User: Which surface does this nanobody cover on its target, a STAS domain-containing protein from Micromonosporaceae?

Target: MSDRREVAAVVVVTESFDGVAVYRWERVISDAVAQRPQRLTVDLRDSPLIDATAIGVLLCAHRQMISDGGRMELCGPSARVRRILRLARLDHVFEIVEGQAVDTVQG

Starting nanobody: EVQLVESGGGLVQPGRSLTLSCAASGSTIITYSMGWYRQAPGKQRELVAAIKDPILYIADSVKGRFTISRDNAKNSIYLQMNSLRPEDTALYYCARMEGLSEPAEYWGQGTQVTVSS

Backbone model:
């Protein structure tokens, strides 16, 4: 349970990360974190909006990943989402990667 | 009784692509973790990729080159292998799993992938 697997987990958020959808995605992200991957990517390329509750979910996941000896990154957040993160002074907390760097397949 | 049947293996040149398929019968795969493992000669069987929708897991050794997907209507999973290298040569197995840390419940018989000039 404490070993870091040599795997990366990818969660692809396929809708705006706000409102009631946040509860569904919180559960998905929590399940991925529970597997203790070496890296968690939350792919936001198809998720144009984020609200404060969703940001809280990402912060909790970020902290848990660090506590488990791994790391979390956000892939392809929209310009609007990036601005929201900057205004919240979280642009230095999350590692952000561009969408072209993450070409995972959707099931 | 669950059966897993892999297909799509073969002999390919380095740098080429190959798609493996795994069709499940006897039970749906929707609620389970499904995965691809491989075993090269002289090595232990290792996890390559796994999926429990909407979460994907990719081994670091193949990240950026391999992707996993699932088609629930066909009760199947796939492994897209790009930029193949000789070290990817192995017998590839499809598996149904309870989780990443637990032994797989069901295994296919495997499909051989050989990457050679």
């Amino acid at each position: 349970m404490s070993d870091r697997r040599e795997v990366a987990a990818v969660v692809v958020v396929t809708e705006s990360f706000d409102g009631v959808a946040v509860y569904r995605w919180e559960r998905v992200i929590s399940d991925a974190v529970a597997q203790r991957p070496q890296r968690l990517t939350v792919d936001l390329r198809d998720s144009p909006l984020i609200d404060a509750t969703a940001i809280g979910v990402l912060l909790c996941a970020h902290r848990q990943m660090i506590s488990d000896g791994g790391r979390m990154e956000l892939c392809g957040p929209s310009a609007r989402v990036r601005r929201i993160l900057r205004l919240a002074r979280l642009d230095h907390v999350f590692e952000i990667v561009e969408g072209q760097a993450v070409d995972t397949v959707q099931g | 009784e669950v059966q897993l049947v892999e297909s799509g293996g073969g002999l390919v040149q380095p740098g080429r692509s190959l798609t493996l398929s795994c069709a499940a019968s006897g039970s749906t795969i929707i609620t389970y973790s499904m995965g691809w493992y491989r075993q090269a000669p002289g090595k232990q069987r290792e996890l390559v990729a796994a999926i429990k929708d909407p979460i994907l897991y990719i081994a670091d050794s193949v990240k950026g080159r391999f992707t996993i997907s699932r088609d629930n209507a066909k009760n199947s999973i796939y492994l897209q292998m790009n930029s193949l290298r000789p070290e990817d040569t192995a017998l590839y197995y499809c598996a149904r799993m309870e989780g990443l840390s637990e032994p797989a419940e069901y295994w296919g018989q495997g499909t051989q992938v050989t990457v050679s000039s």

Advisor: It covers a strand, the adjoining loop and a neighbouring helix. Binder CDR2 pairs backbone to backbone with target A8 and V10, while its side chains reach helix residues from W25 to Q35. All structures and binding effects here are computed, not measured. Numbering is sequential along each chain, not by an antibody scheme.

User: In which direction does the first trial, I58→Y/S101→N, push binding?

Advisor: Upward, by prediction, making this the incumbent. In CDR2, Y58 keeps the backbone hydrogen bond to target A8 and adds packing against V10. In CDR3, N101 bonds to target R5 as serine does. Binder P54 gains a backbone bond to target V12, while binder L100 loosens from R5. Neither change can claim the credit alone.

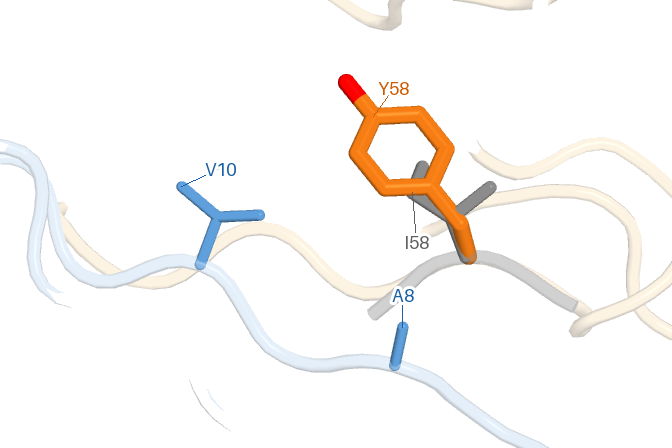
I58→Y near target A8 and V10, with the old side chain gray, the new one orange and target residues blue. These views use one predicted model apiece and draw its polar contacts as dashes; the text counts only contacts that most of the models share.

User: Might the I55→E variant be expected to bind more poorly?

Advisor: Yes, far poorer binding is expected. In CDR2, I55 nestles among target V11, V28, D31 and A32, between strand and helix. The variant has no reliable pose, probably because this largely nonpolar site disfavors a charge, especially beside acidic D31.

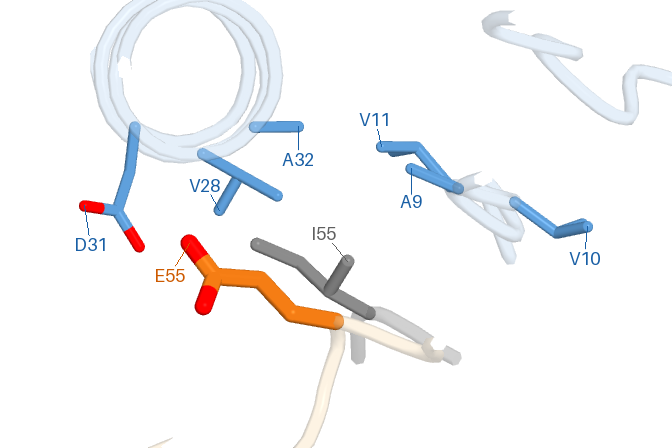
I55→E laid onto the earlier design's pose, near target V11, V28, D31 and A32.

User: Is I55→T/L56→I/A104→P affinity-enhancing, affinity-reducing or affinity-neutral?

Advisor: Affinity-reducing, as modelled. Binder T55 keeps target V11 but loses the helix contacts. Its neighbour I56 preserves the backbone bond to target V10, and CDR3 position 104 has no lasting contact either way. The smaller, more polar threonine is the likeliest cause, though it is not isolated.

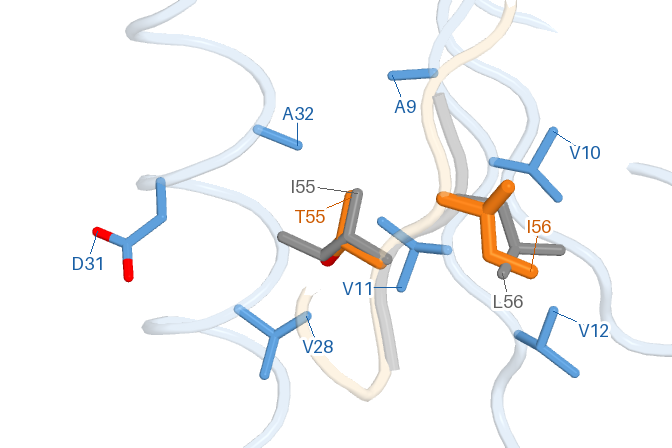
I55→T/L56→I near target V10, V11, V28 and A32.

User: Would Y57→R/L100→H be a step backward?

Advisor: Yes, predicted binding worsens sharply. In CDR2, Y57 rests against target A9 and Q35; arginine keeps A9 but trades Q35 for V7. In CDR3, H100 packs against Q35, which leucine only grazes, and binder I55 loses target V11. Losing the aromatic ring may unsettle the neighbouring packing.

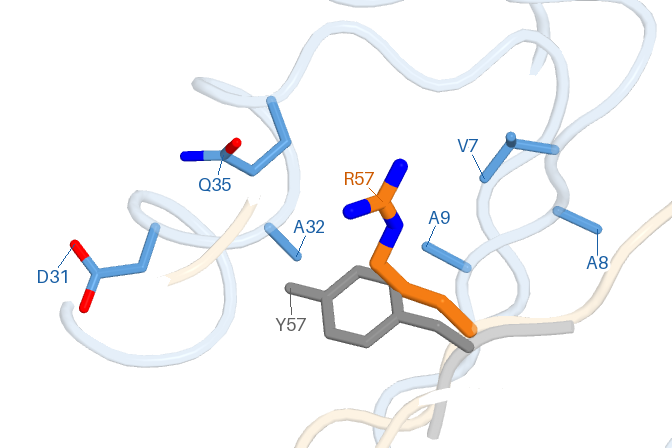
Y57→R near target V7, A9 and Q35.

User: Which way does P54→N/Y57→R/N101→S move binding?

Advisor: Steeply downward, in the prediction. Binder N54 retains target V12 and W25 but loses proline's contact with V28. R57 touches target V7 instead of A9 and Q35, and S101 bonds to Q35 instead of R5. Binder I55 again loses target V11, so thinner nonpolar packing is a plausible cause.

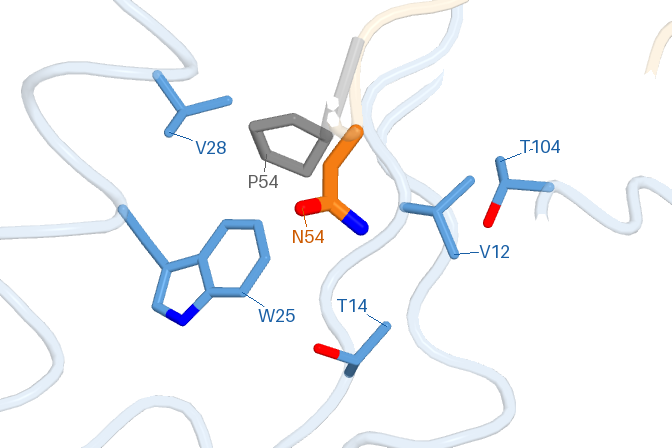
P54→N near target V12, W25 and V28.

User: Should L56→D/Y58→R be expected to weaken binding?

Advisor: Yes, a large loss is expected, and no dependable pose emerges. Binder L56 and Y58 pair with target V10 and A8 through their backbones. Aspartate is a poor strand former and may disrupt that pairing, though arginine could contribute.

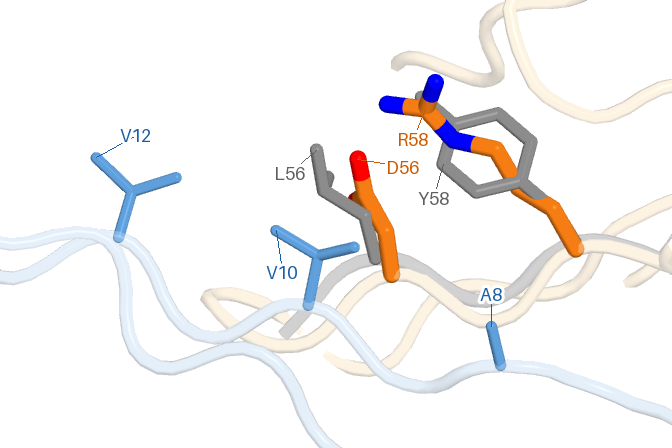
L56→D/Y58→R near target A8, V10 and V12.

User: How would you categorise Y57→K?

Advisor: Strongly affinity-reducing, by prediction, with no trustworthy placement on the target. This trial isolates binder position 57, suggesting that a flexible, charged chain cannot replace the broad ring lying against target A9 and Q35.

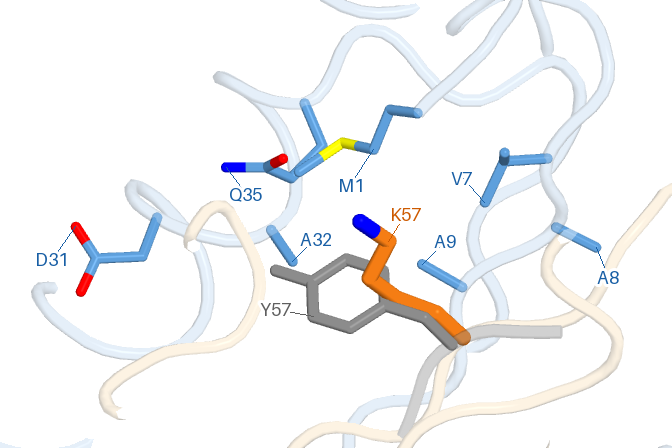
Y57→K near target A9 and Q35.

User: Would I55→N/L100→A set the binder back?

Advisor: Yes, computed binding falls greatly, and the pose is uncertain. Binder L100 only brushes target R5 and Q35, so suspicion falls mainly on polar asparagine replacing I55 among target V11, V28 and A32.

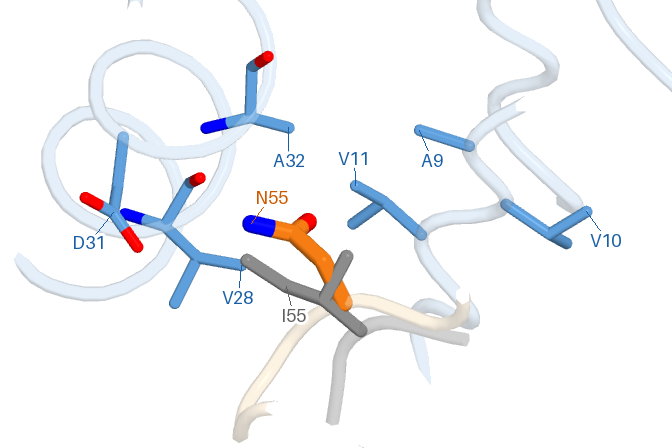
I55→N laid onto the earlier design's pose, near target V11, V28 and A32.

User: Where does I55→L/L56→E/N101→P push binding?

Advisor: Far downward, as predicted, leaving no credible pose to inspect. Leucine may fit the I55 site differently, glutamate puts charge on the strand pairing with target V10, and proline may remove the bond to target R5. Their effects cannot be separated.

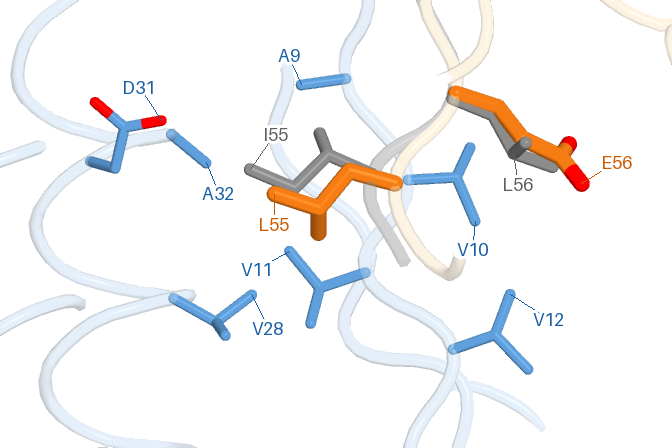
I55→L/L56→E laid onto the earlier design's pose, near target V10, V11, V12 and V28.

User: Might I55→V/L56→I/Y58→I bind more poorly?

Advisor: No, predicted binding is similar, and the incumbent stays. Binder V55 holds target V11 and A32 but loses V28 and D31. I56 and I58 keep their backbone bonds, position 58 gives up packing against target V10, and binder L100 regains target R5. Valine resembles threonine in shape, so its better showing hints that nonpolar character matters at 55.

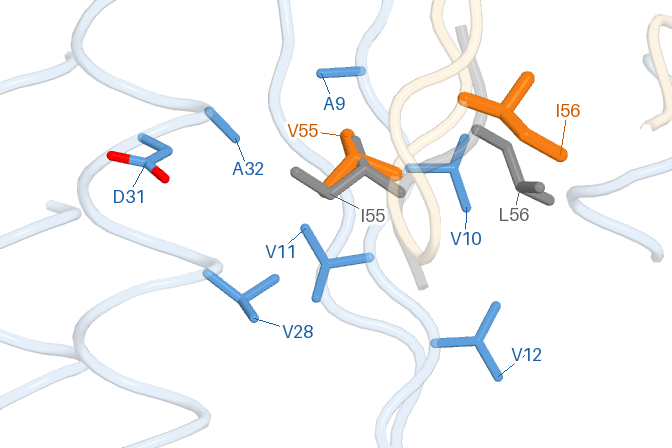
I55→V/L56→I near target V10, V11, V28 and A32.

User: Categorise D53→G: enhancing, reducing or neutral?

Advisor: Affinity-enhancing in the prediction, and it joins the incumbent. Neither residue at this CDR2 position steadily touches the target, so contacts do not explain the gain. Glycine might ease the turn before binder P54.

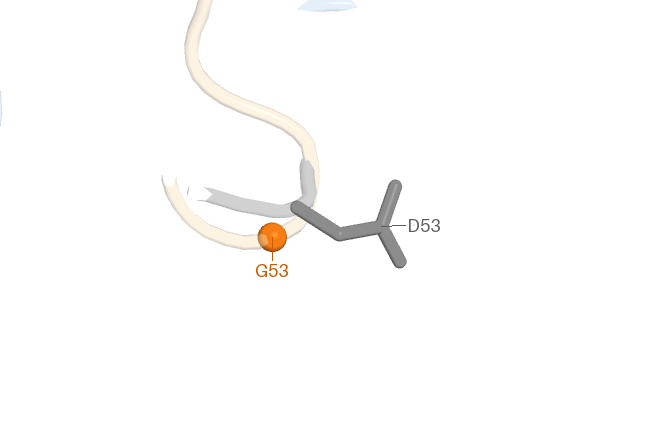
D53→G, with no target residue close enough to be drawn.

User: Would T31→G/S33→L/L100→V be a step backward?

Advisor: No, a predicted step forward, and all three changes are kept. The CDR1 positions, 31 and 33, make no stable contact before or after. Where binder L100 leans on target R5, V100 makes backbone hydrogen bonds to R5 and Q35 and packs against Q35. Binder N101 now bonds to the backbones of both, and framework L47 meets R5, although binder L56 and Y58 lose packing against target V12 and V10, respectively. A better seated CDR3 may explain this joint gain.

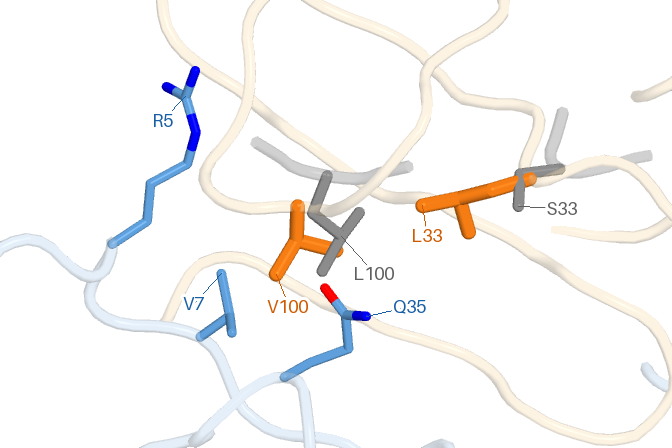
L100→V/S33→L with target R5, V7 and Q35.

User: In which direction does I55→L/Y57→D/Y58→F take binding?

Advisor: Sharply downward, as computed, with no convincing pose. Phenylalanine keeps a ring at binder position 58, which now touches target V102. Replacing the ring against target A9 and Q35 with a short acid seems more damaging, though leucine at 55 may also hurt.

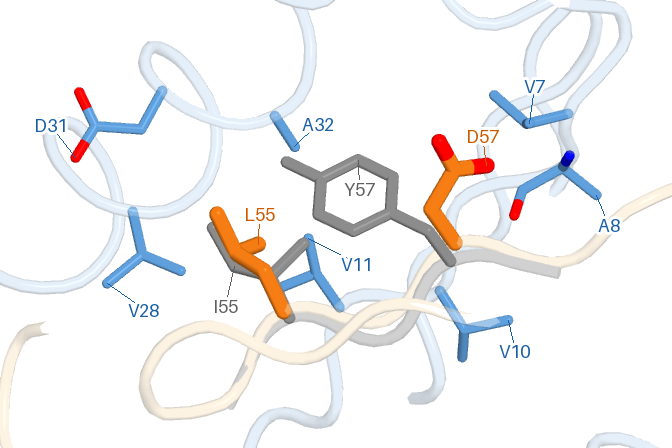
I55→L/Y57→D laid onto the earlier design's pose, near target V7, V11, V28 and D31.

User: Is poorer binding expected from I55→E/Y58→R/G99→A?

Advisor: Yes, much poorer binding is expected, and the placement is unresolved. Glutamate alone already fares badly in the site around target V11 and V28, so it could suffice. The effects of replacing binder Y58, against target V102, and CDR3 G99, which skims target Q35, remain unclear.

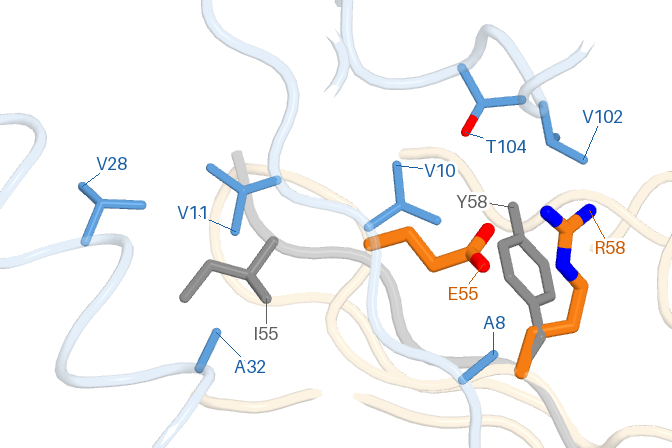
I55→E/Y58→R laid onto the earlier design's pose, near target A8, V11, V28 and V102.

User: Which category fits Y58→G?

Advisor: Affinity-neutral, by prediction, so the incumbent keeps tyrosine. Glycine loses the packing against target V102 but retains the backbone bond to A8. Binder K52 gains a salt bridge with target D31, while binder K63 leaves A8. The backbone seems to matter more than the side chain here.

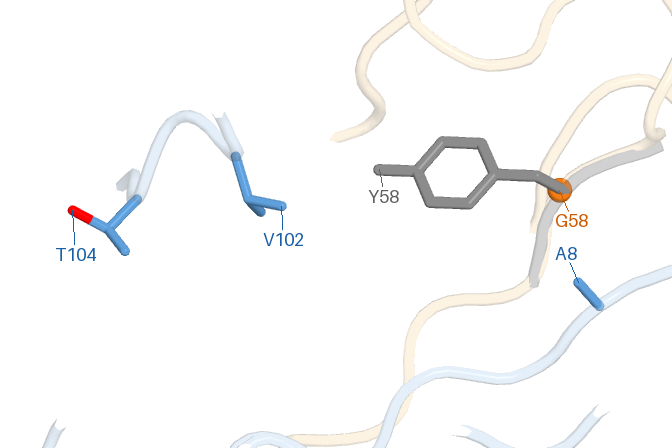
Y58→G near target A8, V102 and T104.

User: Would K52→R/I55→T/L56→I lose ground?

Advisor: Yes, modelled binding worsens greatly. In CDR2, R52 grazes target D31, where lysine has no steady contact, and I56 keeps its bond to target V10. T55 again holds only target V11. The pose shifts, costing binder L47 and N101 contacts with target R5, and K63 its contact with target A8. A weaker grip on the helix may be responsible.

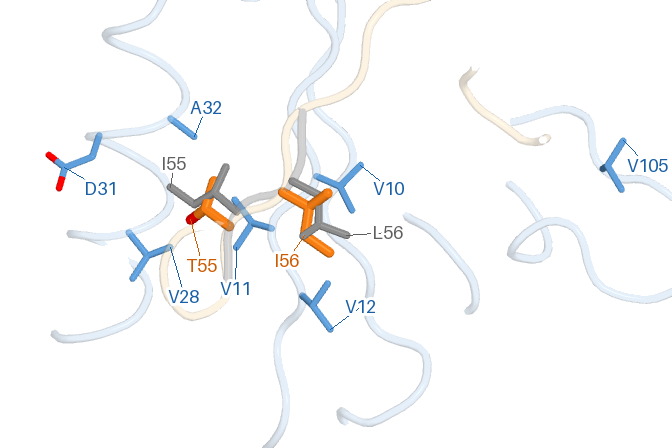
I55→T/L56→I near target V10, V11, V28 and D31.

User: Which design is best overall?

Advisor: The incumbent carrying T31→G/S33→L/D53→G/I58→Y/L100→V/S101→N, predicted to bind far better than the start, with a confidently modelled interface.

Its sequence: EVQLVESGGGLVQPGRSLTLSCAASGSTIIGYLMGWYRQAPGKQRELVAAIKGPILYYADSVKGRFTISRDNAKNSIYLQMNSLRPEDTALYYCARMEGVNEPAEYWGQGTQVTVSS

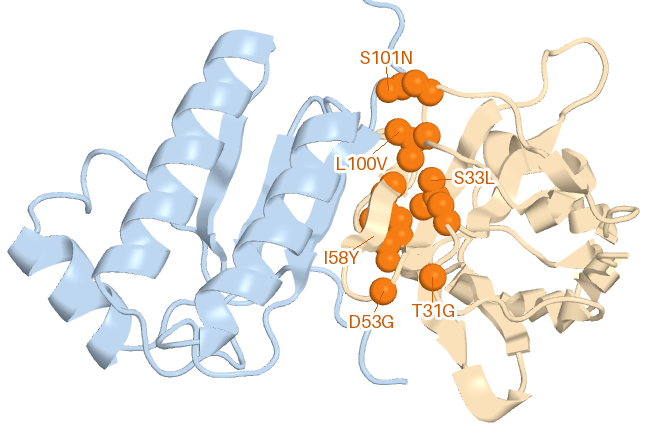
The final complex, with the target pale blue, the binder pale orange and side chains that differ from the start as orange spheres.

User: What does this target want from a binder?

Advisor: The predictions favor a CDR2 strand whose positions 54, 56 and 58 pair with target V12, V10 and A8, extended by framework D60 bonding to target E6. Its side chains cover the helix: P54 against target W25 and V28, a nonpolar, beta-branched residue at 55, preferably isoleucine, and tyrosine at 57 against target A9 and Q35. Position 58 is more forgiving. Glycine is favored at 53, and the best combination has CDR3 V100 and N101 hydrogen bonding to target R5 and Q35.

The predictions disfavor polar or charged residues at 55 and charge at 57. Acids at 56, arginine at 58 and leucine at 55 also warrant caution, though they appear only alongside other changes.